User: Which surface of the bacterial flagellar assembly factor FliW does this nanobody cover?

Target: MPKQKQTLIIPRLGTVRLSRRDIFHFPAGLIGFEQLKDYILVGSPDMEPLRWLIAVEDPTVGLPVLLPWYVLPHYELPAAYTDVTTYVPLVVVTLAAQATQITVNLKAPIVLNIRSRQGQQLILPGDRYSATHPLMLSADVASL

Starting nanobody: EVQLVESGGGLVQAGGSLRLSCVASGISSISPPLAWYRQPPGNERDWVATIYRDKPSYADSVKGRFTVSRDNAKNTLYLQMNSLEPEDTATYYCWDPDRRIWGQGTLVTVSS

This is the structural model for those sequences.
Amino acid sequence: MPKQKQTLIIPRLGTVRLSRRDIFHFPAGLIGFEQLKDYILVGSPDMEPLRWLIAVEDPTVGLPVLLPWYVLPHYELPAAYTDVTTYVPLVVVTLAAQATQITVNLKAPIVLNIRSRQGQQLILPGDRYSATHPLMLSADVASL
Amino acid sequence: EVQLVESGGGLVQAGGSLRLSCVASGISSISPPLAWYRQPPGNERDWVATIYRDKPSYADSVKGRFTVSRDNAKNTLYLQMNSLEPEDTATYYCWDPDRRIWGQGTLVTVSS
Repeated sequence: MPKQKQTLIIPRLGTVRLSRRDIFHFPAGLIGFEQLKDYILVGSPDMEPLRWLIAVEDPTVGLPVLLPWYVLPHYELPAAYTDVTTYVPLVVVTLAAQATQITVNLKAPIVLNIRSRQGQQLILPGDRYSATHPLMLSADVASL
Repeated sequence: EVQLVESGGGLVQAGGSLRLSCVASGISSISPPLAWYRQPPGNERDWVATIYRDKPSYADSVKGRFTVSRDNAKNTLYLQMNSLEPEDTATYYCWDPDRRIWGQGTLVTVSS
């Protein structure tokens, strides 16, 4: 049963073949997309290090994401999620026409469990992290 | 394929210094954040430091004693360890979180 692959047509990314091992299941969905439960993480060579979290049930829904340490090297998750061999944190990027207006949601990271193939979105307590942190890549602005 | 190789570990007396190196080979076009972790004997791996471009971050237990740096021309990550204490004894690992690759580790032993 698990050897059968699906074909998924993703706007702007093209056709992707995937198996059940590629899918992360979100029992509570993502904020704003609570009815969509199954996602894949797809790289984009044209937009490295950005990746796309794409809903399998509706591939027109895709969230651009980054590892948070590209933004803040000291970014911390709750103690339950600090095992880097198990957990992959992702932060959603809000794209904008001007690079200086691109923001990153550090307050609500998406955490993938790569062993169980489950995912969840956390809302971190307190005011330490912003939902609209500027993606200020001063050296990258010169190369963009 | 990207590969990480640590070196510079050894035996040192308390109060001493060591400099660790991590050479990245099999170059990718992206220069990701890189980190140092350490695994004390019989314990789990603990985060030590991370650097992305010129922005370092440190665990509280090593802040002020350890300095992480990076030489992009040599594709090498460094950890300068000063004022070493016996509790710094561990195998030190380089970690690439983007590619999810560990090095093989280098042992640091701090004698009292």

Advisor: It covers FliW's helical W69 and Y70, strand residues R51 and V88, and loop residues P73, H74, V84 and T85, with E48 and D140 also in reach. Structures and outcomes here are computed, with binding judged by scoring predicted interfaces rather than by measurement. Numbering is sequential along each chain, not an antibody scheme.

User: What does R53G+K55T do in the binder's CDR2? R53 forms a salt bridge with FliW's D140, and K55 grazes the target's P73.

Advisor: Computed binding goes down sharply, and the binder cannot be placed reliably. Two positive charges vanish and glycine may loosen the loop, but their effects cannot be separated.

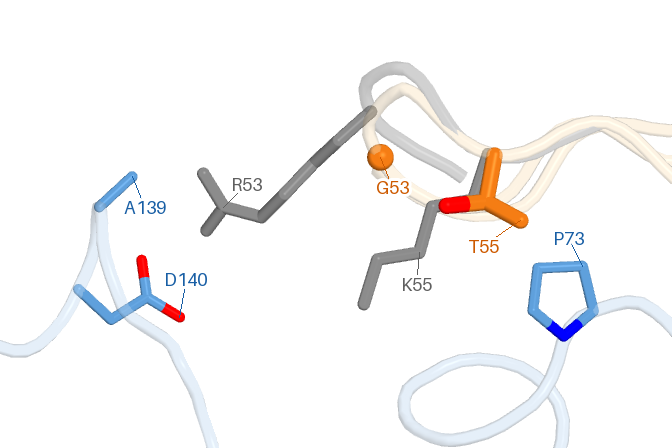
R53G+K55T overlaid on the earlier pose near P73 and D140, with old side chains gray, new ones orange and target residues blue. The close-ups each come from a single predicted structure, whose polar contacts are dashed; the text counts only contacts that most of the models share.

User: And S57A? This CDR2 serine rests against FliW's P73 and H74.

Advisor: It ranks better and becomes the running best. Alanine keeps both contacts, and a methyl group probably suits those rings better than a hydroxyl does.

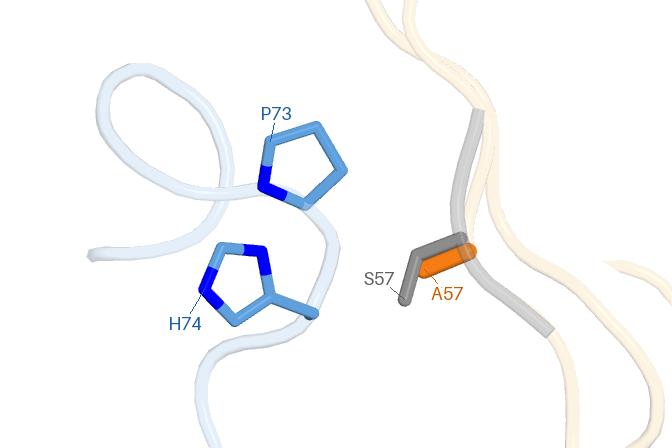
S57A beside the target's P73 and H74.

User: How about D98L in CDR3? The aspartate forms a salt bridge and a backbone hydrogen bond with FliW's R51, hydrogen-bonds to Y70 and touches L67.

Advisor: That is a large predicted loss, with no dependable pose. Leucine can neither pair with arginine nor hydrogen-bond through its side chain, which likely explains it.

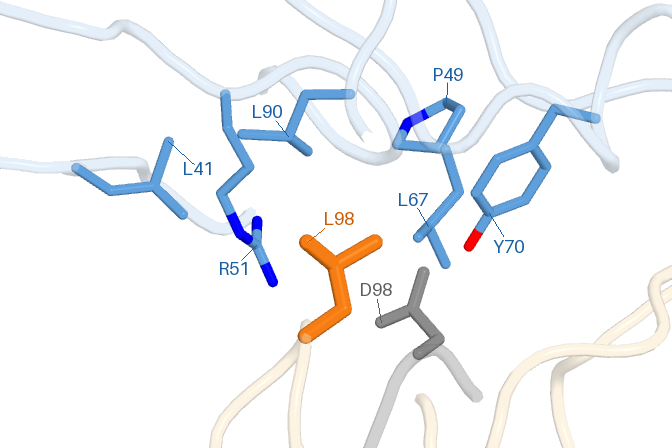
D98L near the target's R51, L67 and Y70.

User: What about R100F? This CDR3 arginine hydrogen-bonds to the backbone of FliW's V84 and T85 and lies against V88 and I114.

Advisor: It is far inferior by the score, and the binder's placement becomes uncertain. Phenylalanine is hydrophobic like those neighbors but cannot donate the hydrogen bonds that seem to anchor this loop.

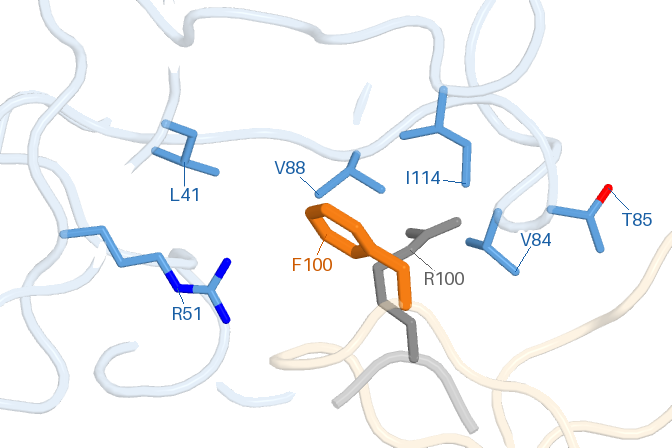
R100F near the target's V84, T85, V88 and I114.

User: In CDR1, P33 sits against FliW's W69 and Y70. How does P33L fare?

Advisor: It ranks much worse, and no trustworthy pose emerges. Proline's compact ring may both fit these aromatics and hold the loop in shape.

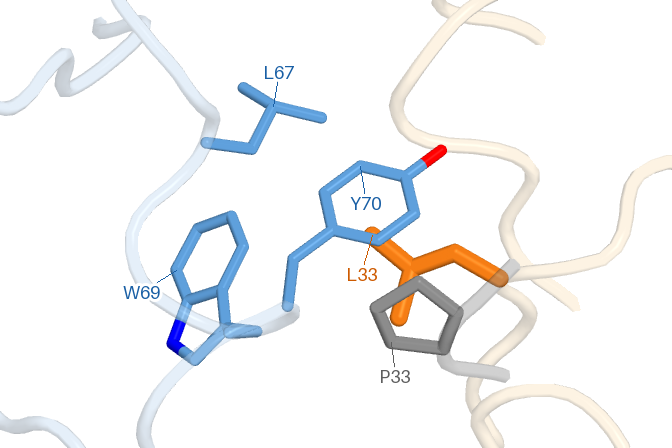
P33L beside the target's W69 and Y70.

User: And S29Y+D98V? CDR1's S29 hydrogen-bonds to FliW's E48, while D98 engages R51, L67 and Y70.

Advisor: The pair is predicted to be strongly deleterious. Y29 finds no lasting partner, and V98 touches L67 and Y70 without the polar bonds. Losing aspartate may be enough, though either substitution could contribute.

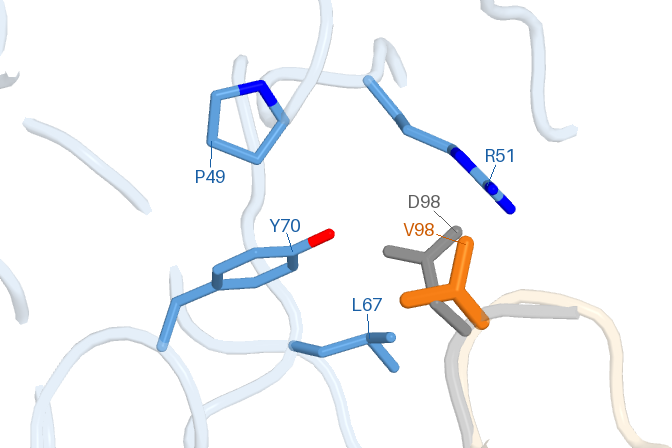
D98V near the target's R51, L67 and Y70.

User: What happens with A57D, where the running best's alanine meets FliW's P73 and H74?

Advisor: Computed binding goes down. Aspartate keeps only H74, which the binder's framework W47 now also touches. The spot seems to prefer a small nonpolar group to a charge.

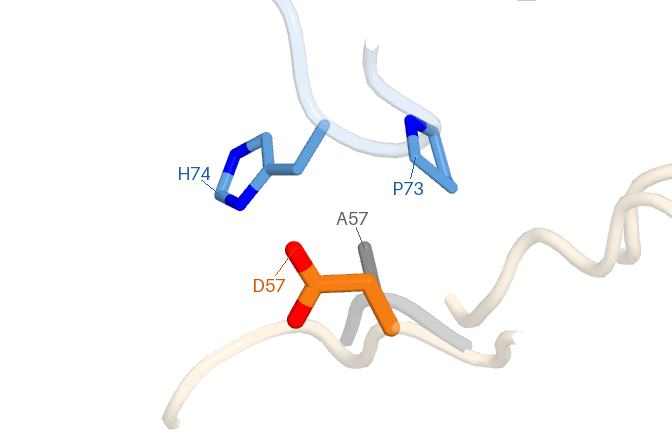
A57D beside the target's P73 and H74.

User: CDR2's Y52 leans on FliW's Y70 and hydrogen-bonds to S143. What does Y52D do?

Advisor: It brings a large predicted loss and leaves the pose unresolved. A short, charged side chain probably cannot replace tyrosine's broad ring and reach.

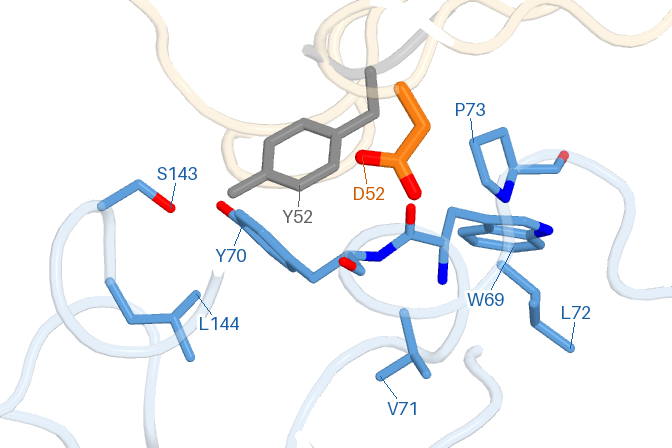
Y52D overlaid on the earlier pose near the target's Y70 and S143.

User: How about I30V? This CDR1 isoleucine touches FliW's E48.

Advisor: It is predicted to be neutral and is not carried forward. Valine keeps the contact, so the extra carbon appears dispensable.

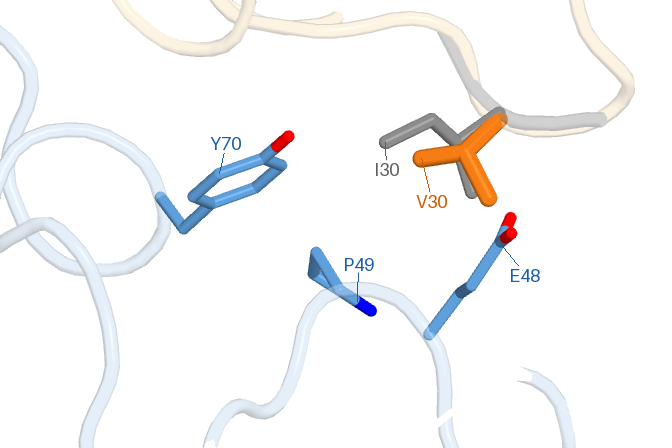
I30V near the target's E48 and P49.

User: And P32Q+Y52H? CDR1's P32 just brushes FliW's Y70, while Y52 contacts Y70 and S143.

Advisor: The variant ranks far worse, with no credible placement. Histidine's smaller ring may cover Y70 poorly, or removing proline may relax CDR1; this trial cannot say which.

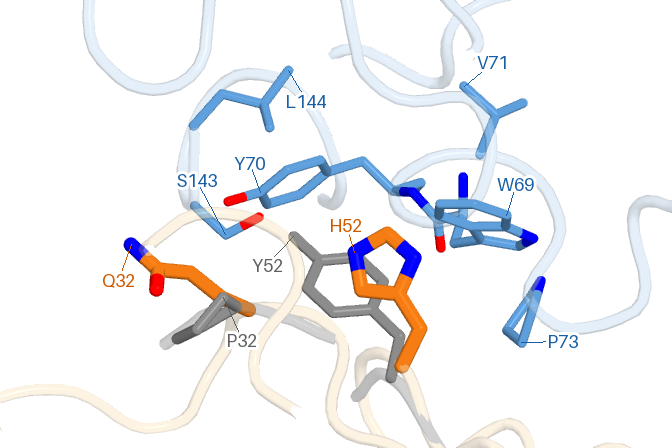
P32Q+Y52H overlaid on the earlier pose near the target's W69, Y70 and S143.

User: What does P33E do to the proline's site against FliW's W69 and Y70?

Advisor: Computed binding goes down steeply, and the pose is unreliable. Since leucine also fares badly, proline's shape probably matters beyond simply being nonpolar.

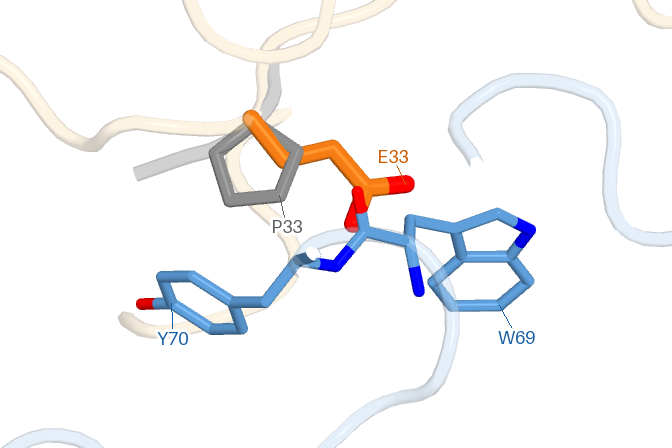
P33E overlaid on the earlier pose near the target's W69 and Y70.

User: What about I30S, replacing the isoleucine that touches FliW's E48?

Advisor: It is far inferior by the score. Serine makes no stable contact and the binder shifts, losing R53's salt bridge to D140 and R100's contact with V88. Hydrophobic bulk here may help organize CDR1.

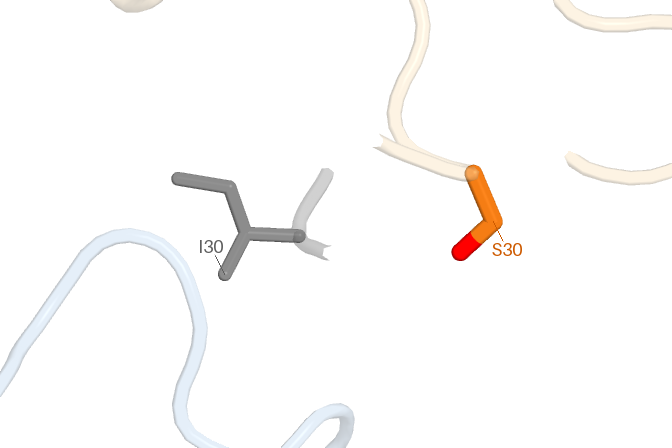
I30S, with the old binder overlaid on the new pose and no target residue close enough to draw.

User: And T50I+R53N in CDR2? T50 touches FliW's P73, while R53 pairs with D140, touches A139 and hydrogen-bonds to S143.

Advisor: It ranks about the same, so the running best stands. I50 reaches W69 as well as P73, while N53 has no consistent partner. Either the arginine is dispensable or the added packing offsets its loss.

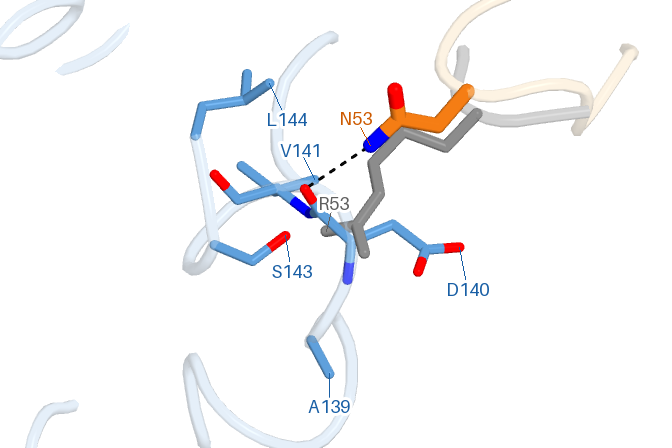
R53N near the target's A139, D140 and S143.

User: How does S29I fare, given the serine's hydrogen bond to FliW's E48?

Advisor: It is predicted to be deleterious. Isoleucine lies against E48 and P49, and the binder's R53 loses its salt bridge to D140. Nonpolar contact apparently does not repay the lost hydrogen bond.

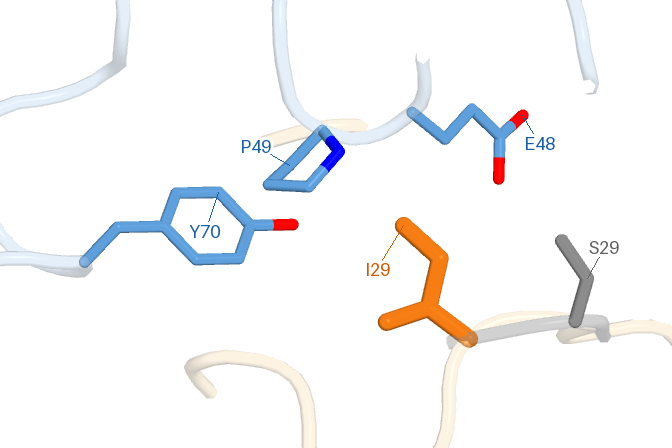
S29I beside the target's E48 and P49.

User: What about P33L+Y52L? P33 meets FliW's W69 and Y70, and Y52 meets Y70 and S143.

Advisor: That is a large predicted loss. L33 retains both aromatic contacts and L52 touches Y70 and D140, but the bonds from binder residues 29, 52 and 53 to E48, S143 and D140 disappear. P33L alone could account for the drop.

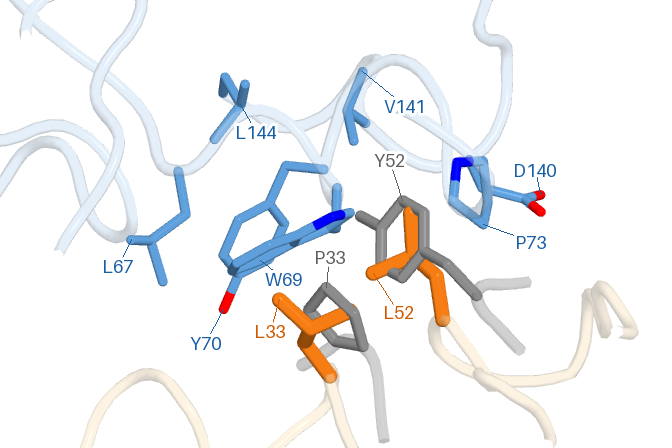
P33L+Y52L near the target's W69, Y70 and D140.

User: And I30L+P97F? I30 touches FliW's E48, and CDR3's P97 rests on W69.

Advisor: The pair is superior by the score and becomes the running best. F97 lies against W69, L30 has no persistent target contact, and the binder's K55 gains a salt bridge to D140. Aromatic packing on tryptophan is a plausible reason, but neither substitution is tested alone.

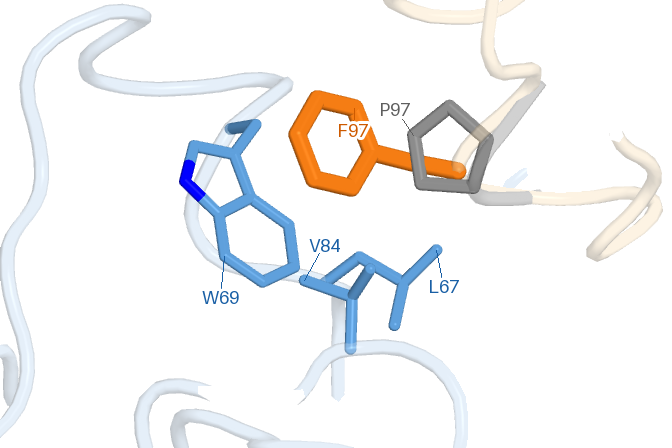
P97F near the target's L67, W69 and V84.

User: What does R53S do? The arginine now has a salt bridge to FliW's D140 and a hydrogen bond to its backbone.

Advisor: Computed binding barely changes, and the substitution is not kept. Serine holds no contact, and the binder's K55 loses its bridge while Y52 settles against D140. These salt bridges therefore seem optional.

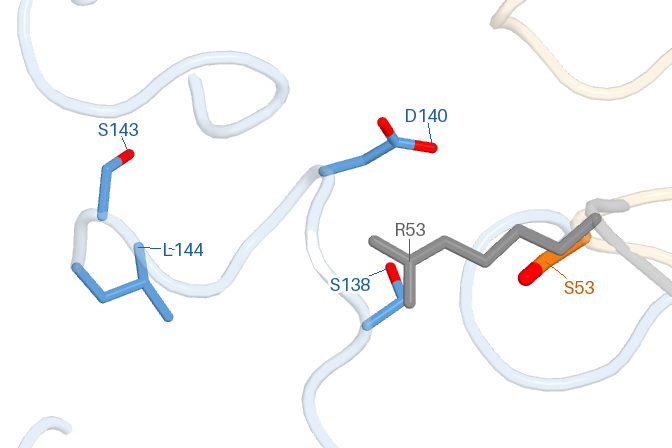
R53S near the target's D140 and S143.

User: And T50I+D98Y? T50 touches FliW's P73, while D98 pairs with R51, hydrogen-bonds to Y70 and touches L67.

Advisor: It ranks worse. I50 stays on P73, and Y98 spreads over P49, R51, L67 and Y70, with a backbone hydrogen bond to R51. The salt bridges from binder residue 98 to R51 and from K55 to D140 are gone. Wider contact probably cannot replace aspartate's charge, though T50I may contribute.

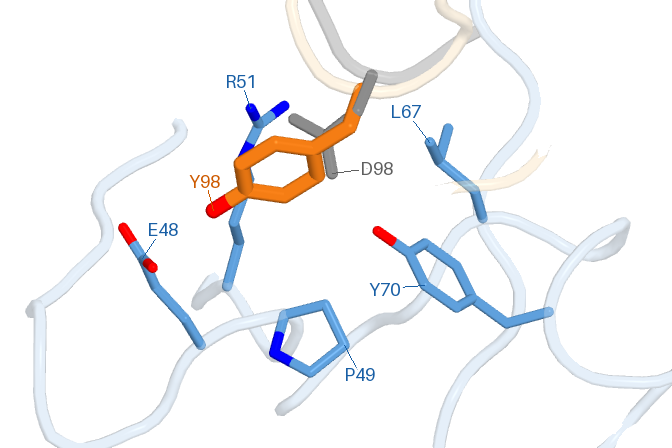
D98Y near the target's P49, R51, L67 and Y70.

User: Which design is best overall?

Advisor: The one carrying I30L+S57A+P97F, which ranks better than the start and has a confidently predicted interface.

Final nanobody: EVQLVESGGGLVQAGGSLRLSCVASGISSLSPPLAWYRQPPGNERDWVATIYRDKPAYADSVKGRFTVSRDNAKNTLYLQMNSLEPEDTATYYCWDFDRRIWGQGTLVTVSS

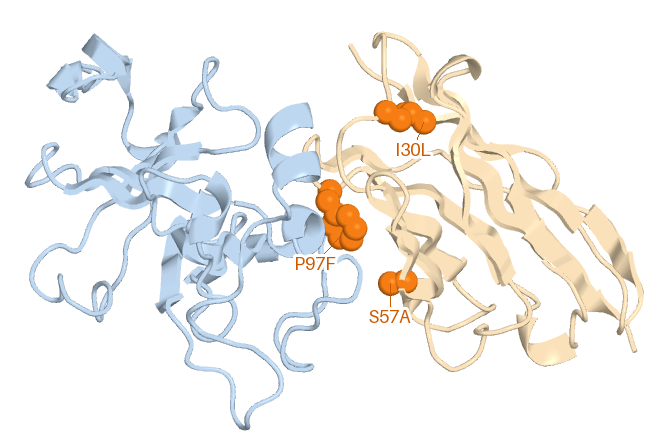
The final complex, with FliW pale blue, the binder pale orange and side chains that differ from the start as orange spheres.

User: What does FliW want from a binder?

Advisor: The predictions favor nonpolar rings against its W69 and Y70: the binder's P33, Y52 and possibly F97. They also favor two polar anchors, the binder's D98 against FliW's R51 and Y70, and R100 against the backbone of V84 and T85.

Binder position 57 does best with a small nonpolar side chain beside the target's P73 and H74. Position 30 seems to need a hydrophobic one even without direct contact, and position 29 prefers serine to the bulkier residues tried. The binder's Y37, W95 and W102 cover FliW's V84 but are untested, while R53 appears replaceable.

The predictions argue against swapping either polar anchor for hydrophobic bulk, replacing P33 or Y52, and putting serine at 30 or aspartate at 57.